# Binder variants against probable prefoldin subunit 6

The target was probable prefoldin subunit 6.

Target sequence: MAEGLQKRFQTEVDKFRELQKEIDKLLRSRQQLEAQLTENNIVKEELERLEPPIKVFKLIGPALVRQEVAEAVQTVSKRIDFITGEMKRVEGLLHDYESKQEALKETLSKLQQQFQQAQVKAAIKA

Starting minibinder: SMSLEEYVIERVEEIIREIKNPRKLKREIERFLKKIKEKAGEDATFKLWPVDVEEPEFFVVINAKQEADDVLN

Folding the sequences together gives this model.
Amino acid sequence: MAEGLQKRFQTEVDKFRELQKEIDKLLRSRQQLEAQLTENNIVKEELERLEPPIKVFKLIGPALVRQEVAEAVQTVSKRIDFITGEMKRVEGLLHDYESKQEALKETLSKLQQQFQQAQVKAAIKA
Amino acid sequence: SMSLEEYVIERVEEIIREIKNPRKLKREIERFLKKIKEKAGEDATFKLWPVDVEEPEFFVVINAKQEADDVLN
Repeated sequence: MAEGLQKRFQTEVDKFRELQKEIDKLLRSRQQLEAQLTENNIVKEELERLEPPIKVFKLIGPALVRQEVAEAVQTVSKRIDFITGEMKRVEGLLHDYESKQEALKETLSKLQQQFQQAQVKAAIKA
Repeated sequence: SMSLEEYVIERVEEIIREIKNPRKLKREIERFLKKIKEKAGEDATFKLWPVDVEEPEFFVVINAKQEADDVLN
């Protein structure tokens, strides 16, 4: 019946919109991670170029605590590794979700065609 | 008289106590360090590296040989 096609079409449109929202969130997350990675790489390069007697401080709780440059470099390197792993995870999710959205486009196209065919048949009988 | 380094450390620690939001905290520290750098010139180095947006963790370089009064007055 035409009612079933209409409800099915609306359900798939809603799924498509929800998936687009998730893709948009992932795209924003990737952009933030890319910016963080760029900043951390710059920080690492700057730390590695520091010459004595320049002092580096790290925030620990409410206090600034003096840090050895080598320790600071290790800390930033671990953060770079973490950010890189998060970017790989986000890229994988984006690939998966975009594939799902492409399949949904095909489903919506088929449903739209079926609905148009039903409308043509109804008009001919009228 | 107070060294410029001591002055900057104390002011940054005051900002840390006043602001709990990590993003606002880092912005206010950066604004403060920029103002002091403009007054202190090439002989001082102040740099903030906010390496984790969701945590209040960062590194800061605080290096100056000047006295606070010589820069701030």

All structures and binding effects were computed rather than measured, and would need confirming by experiment.

## Step 1. F to L at position 59

In short, F to L at binder position 59 was predicted to leave binding unchanged. On the binder's second strand, F59 lay against target V56, K58, A72, T75 and V76. Leucine reached only K58 and A72, suggesting that the ring's wider coverage was dispensable. The starting design remained the parent.

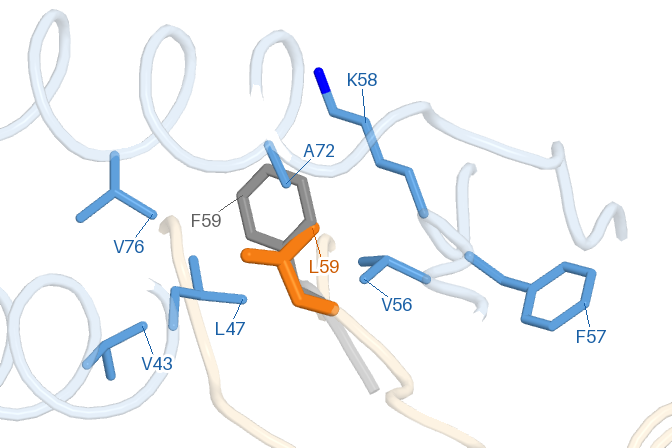
F to L at position 59 near target V56, K58 and A72, with the old side chain gray, the new one orange and target residues blue. Here and below, any dashes link polar atoms that lie close in one sampled model; the discussion ignores those that don't recur across predictions.

## Step 2. E to R at position 5

E to R at position 5 gave a worse predicted binder and was dropped. E5, on the binder's first helix, had formed a salt bridge with target K55. The variant could not be placed reliably on the target, but replacing an attractive charge pair with a repulsive one plausibly explained the loss.

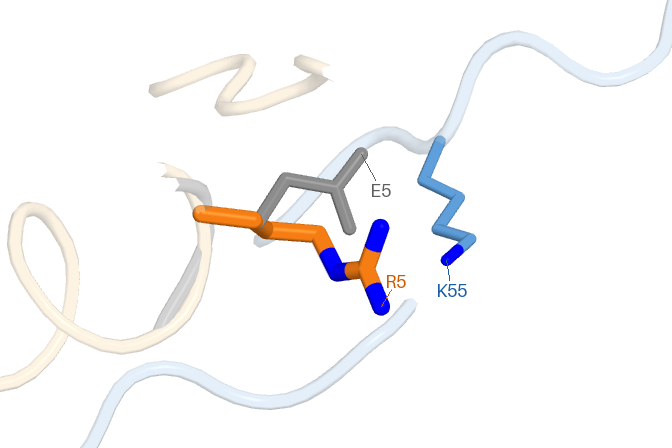
E to R at position 5 beside target K55, with the variant laid onto the parent's pose.

## Step 3. V to E at position 51

The variant with V to E at position 51 was set against the parent, and its computed binding was indistinguishable. Glutamate kept this first-strand position in contact with target R79 and added a salt bridge to it. The cost of drawing charged groups out of water may have offset their attraction.

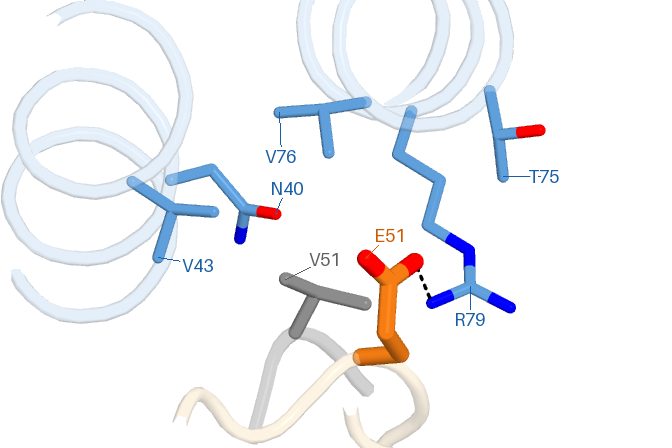
V to E at position 51, with target N40, V76 and R79.

## Step 4. V to T at position 51

When V to T was introduced at position 51, the modelled complex was neither tighter nor weaker. Threonine, similar to valine in shape but polar, made no persistent contact with target R79 or its neighbours. The salt bridge from binder E57 to target K58 also disappeared, so neither interaction seemed essential.

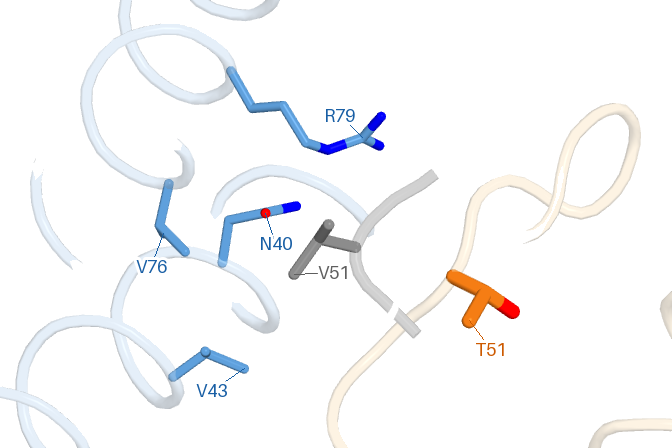
V to T at position 51, with target N40, V43 and R79.

## Step 5. V to I at position 61

For V to I at position 61, the prediction was essentially no change in binding. Both side chains rested against target L50 from the binder's second strand. Isoleucine's extra carbon preserved this hydrophobic pairing but found no new partner.

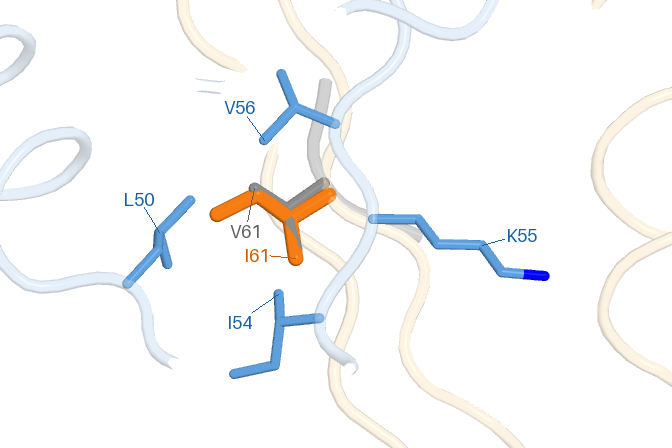
V to I at position 61, with target L50, I54 and V56.

## Step 6. I to E at position 62

I to E at position 62 brought no change in predicted binding. This second-strand residue exchanged target F57 for I54, and the pose shifted. Binder F58 lost its contacts with target L59, whose backbone hydrogen bond passed to binder E57, and binder F59 left target V56. New packing of binder E13 and I16 against target L64 may have compensated.

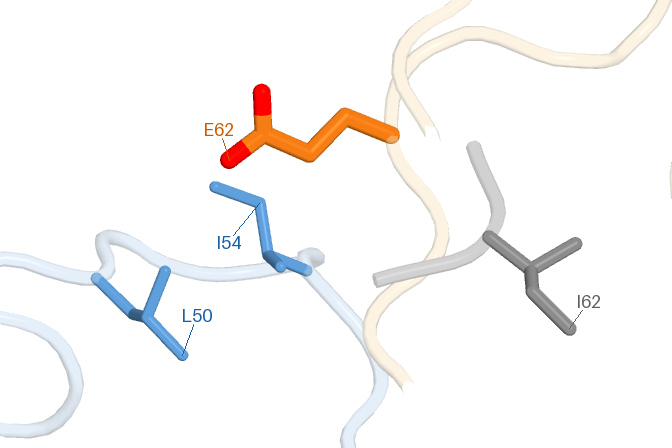
I to E at position 62 near target L50 and I54, with the parent laid onto the new pose.

## Step 7. V to K at position 60

Compared with the parent, the variant with V to K at position 60 had inferior computed binding and was discarded. In the binder's second strand, V60 had shared a backbone hydrogen bond with target F57 while its side chain met target L64. No dependable pose emerged with lysine. A long, charged side chain probably suited this hydrophobic site poorly, and lysine also favors strands less than valine does.

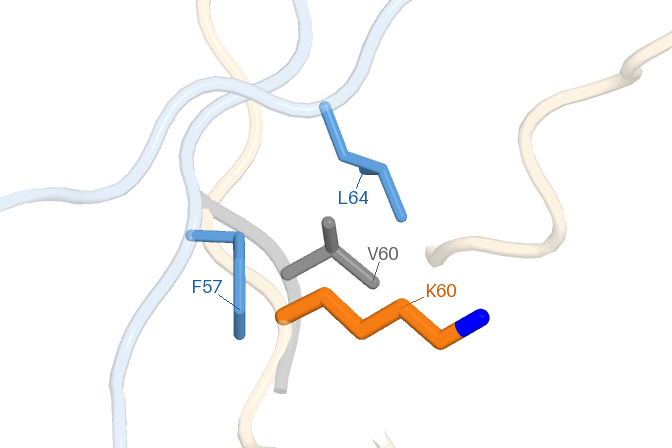
V to K at position 60, with target F57 and L64.

## Step 8. F to W at position 59

With F to W at position 59, the complex was predicted to be about as tight as before. The larger ring retained target V56, K58, A72 and T75 and traded V76 for Q67, while binder E13 and I16 settled against target L64. The site apparently accommodated extra bulk without rewarding it.

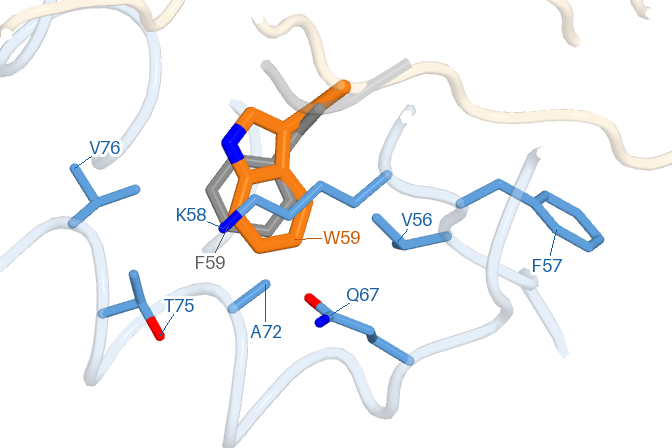
F to W at position 59, with target V56, Q67, A72 and V76.

## Step 9. I to F at position 16

In brief, I to F at position 16 was expected to make no difference to binding. From the binder's first helix, isoleucine touched target L59 and P62. Phenylalanine kept both and also reached G61 in the target loop, but covering more of that loop brought no evident benefit.

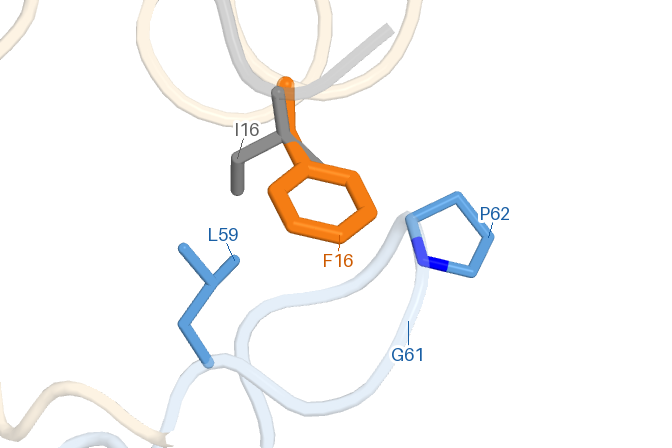
I to F at position 16, with target L59, G61 and P62.

## Step 10. I to L at position 62

I to L at position 62 yielded a binder of similar predicted affinity. Leucine preserved the hydrophobic contact with target F57, as might be expected of an isomer. A backbone hydrogen bond to target K55 also appeared, without improving the ranking.

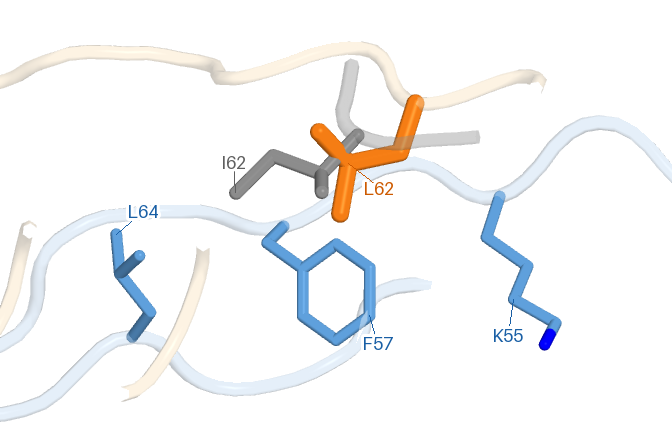
I to L at position 62, with target K55, F57 and L64.

## Step 11. I to T at position 62

The variant with I to T at position 62 matched the parent in computed binding. The smaller, polar threonine gave up target F57 and only grazed P53 and I54, while binder E13 gained packing against target L64. Together with the glutamate and leucine variants, this suggested a permissive position.

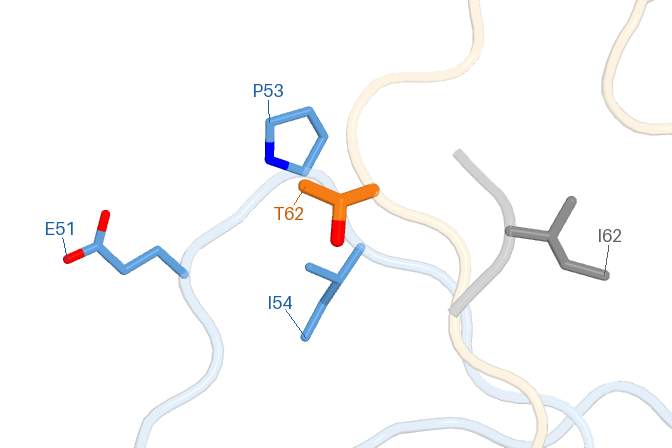
I to T at position 62 near target P53 and I54, with the parent laid onto the new pose.

## Step 12. K to E at position 24

When K to E was introduced at position 24, modelled affinity was no different. Neither residue, on the binder's second helix, made lasting contact with the target, which probably explained why reversing the charge mattered so little.

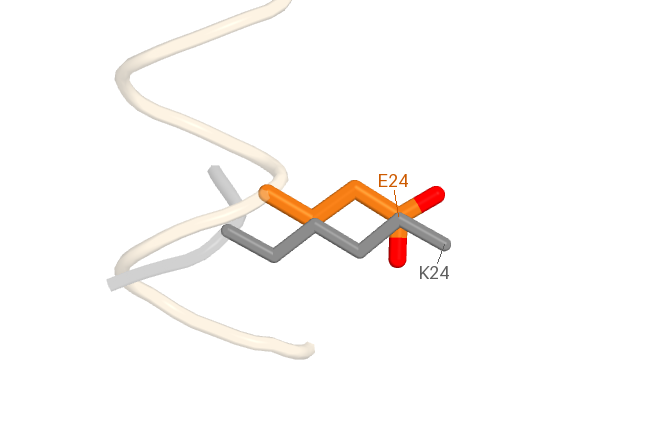
K to E at position 24, with no target residue near enough to be drawn.

## Step 13. I to A at position 16

The prediction for I to A at position 16 was better binding. Alanine still touched target L59 and P62, and new packing appeared between binder E13 and target L64, and between binder R17 and target P62. A methyl group may have let the first helix seat more snugly, although phenylalanine's neutral result argued against a simple size trend. This variant replaced the starting design as the parent.

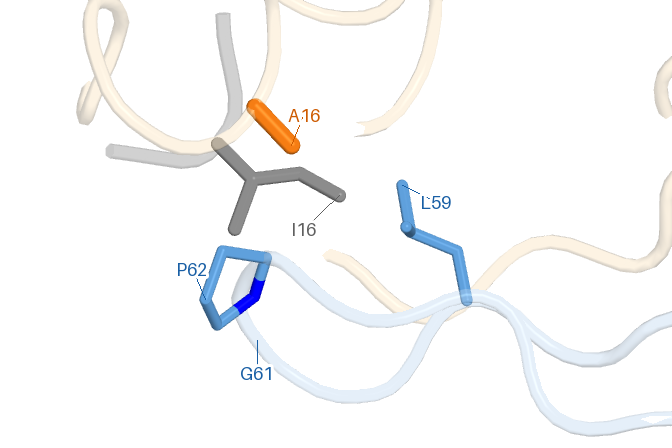
I to A at position 16, with target L59, G61 and P62.

## Step 14. P to G at position 56

P to G at position 56 produced a better predicted binder. Both residues merely brushed target L59. Binder E5 lost its packing against target K55, and binder E57 lost a salt bridge to target R79, so the contacts did not explain the gain. Removing proline's rigid ring may have relaxed the backbone of the second strand. The mutation was carried forward alongside A16.

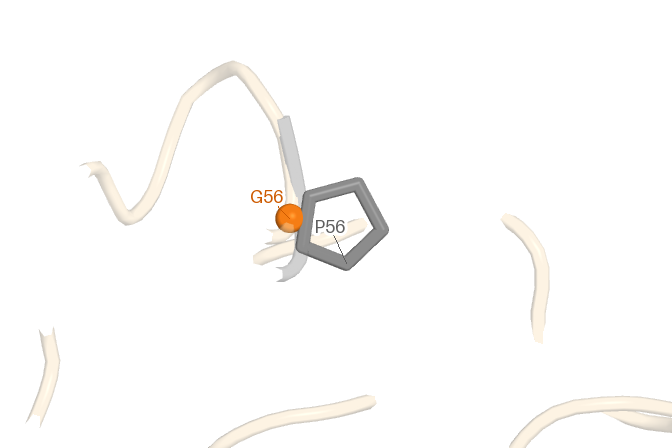
P to G at position 56, with no target residue near enough to be drawn.

## Step 15. R to Y at position 17

Set against the new parent, the variant with R to Y at position 17 was indistinguishable in predicted binding. Both first-helix side chains leaned on target P62. An aromatic face can meet proline much as arginine's aliphatic stem can, and the positive charge seemed unnecessary.

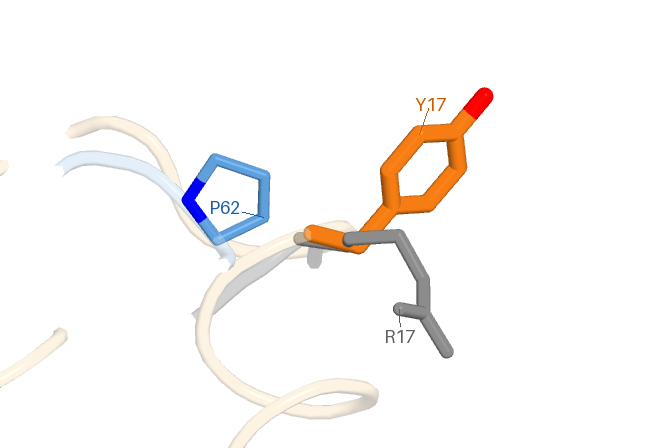
R to Y at position 17, with target P62.

## Step 16. L to K at position 25

After L to K at position 25, the computed strength of the complex stayed about the same. Leucine, on the binder's second helix, only skimmed target L59, and lysine skimmed both L59 and G61. At this marginal site, the new charge could presumably remain in water.

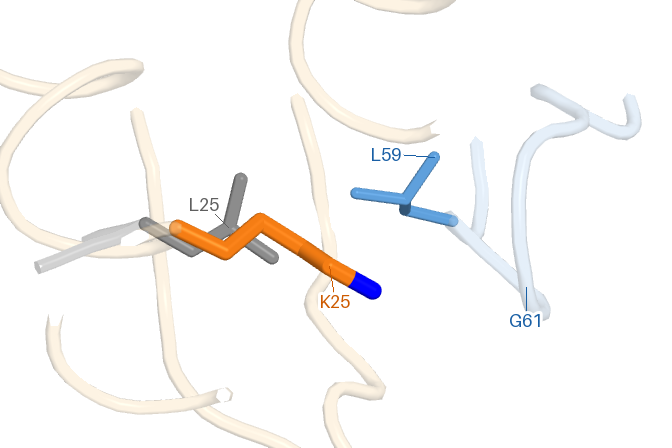
L to K at position 25, with target L59 and G61.

## Step 17. F to V at position 59

In short, F to V at position 59 had no predicted effect on binding. The parent's ring contacted target L47, V56, K58, A72, T75 and V76, whereas valine made only glancing contact with L47, V56 and F57. The contacts did not explain this tolerance, although it echoed the leucine variant. F59 was retained.

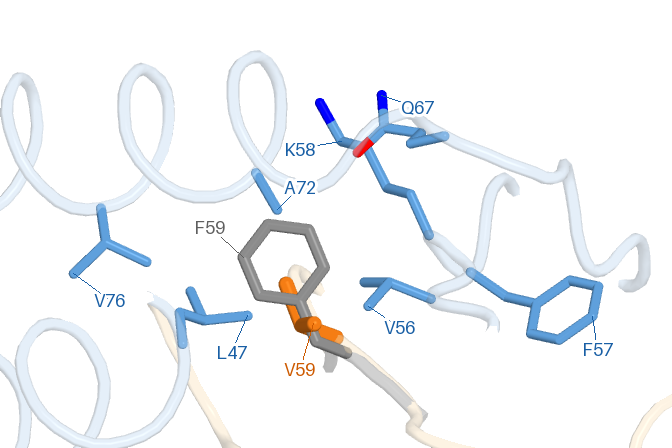
F to V at position 59, with target L47, V56, F57 and A72.

## Step 18. W to L at position 49

W to L at position 49 made a better predicted binder, which became the parent. On the first strand, tryptophan had covered target V43, E46, L47 and L50. Leucine kept all but L50, which binder V61 now contacted, and binder E5 regained its packing against target K55. A more compact hydrophobic residue may have fitted the target helix while letting other parts of the interface close up.

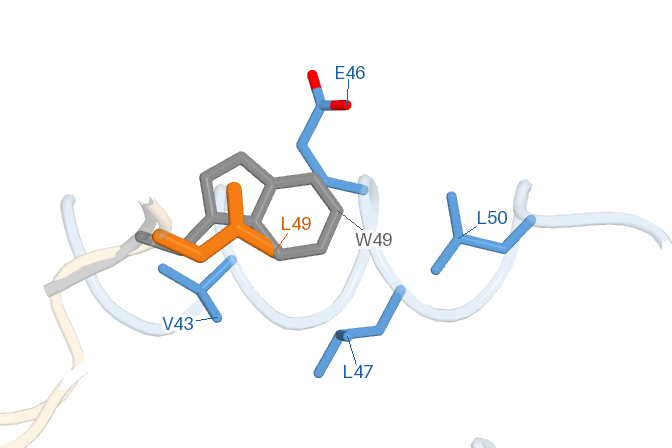
W to L at position 49, with target V43, E46, L47 and L50.

## Step 19. L to D at position 49

When L to D was introduced at position 49, the modelled complex was weaker. Aspartate kept target V43 but lost the packing against E46 and L47, and placed its negative charge near that of E46. Repulsion and reduced hydrophobic contact probably outweighed a new contact between binder V51 and target V76. Leucine was kept.

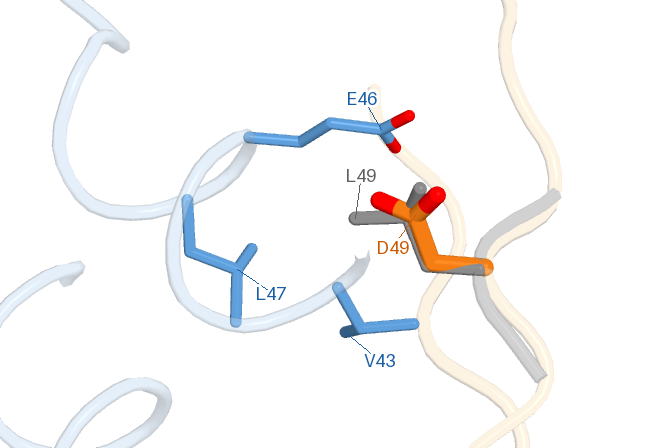
L to D at position 49, with target V43, E46 and L47.

## Best design and target preferences

The best design came from step 18 and combined I to A at position 16, P to G at position 56 and W to L at position 49. Its predicted binding was far better than that of the starting design, and its interface was modelled with confidence.

Final sequence: SMSLEEYVIERVEEIAREIKNPRKLKREIERFLKKIKEKAGEDATFKLLPVDVEEGEFFVVINAKQEADDVLN

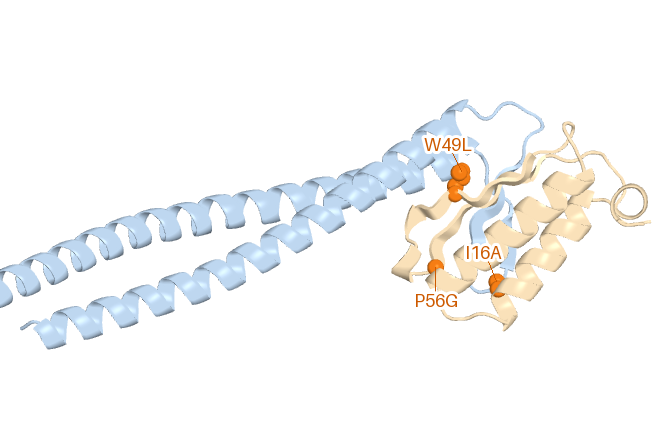
The final complex, with the target pale blue, the binder pale orange and side chains that differ from the start as orange spheres.

The predictions favored a binder strand paired with the target's own, with backbone hydrogen bonds from binder F58, V60 and I62 to target L59, F57 and K55, respectively. Binder I9, V12, E13 and V60 gathered around target L64, and binder E5, K47 and D52 formed salt bridges with target K55, E46 and R79, respectively.

Among the side chains compared, the predictions favored glutamate at position 5, a small alanine at 16 against target L59 and P62, a medium-sized hydrophobic leucine at 49 against the target helix, glycine over proline at 56, and a nonpolar valine at 60. Positions 51, 59 and 62 tolerated varied replacements, and extra contacts alone did not ensure better predicted binding. The choices to avoid were a positive charge at position 5 facing target K55, a negative charge at 49 beside target E46, and lysine at 60 against target L64.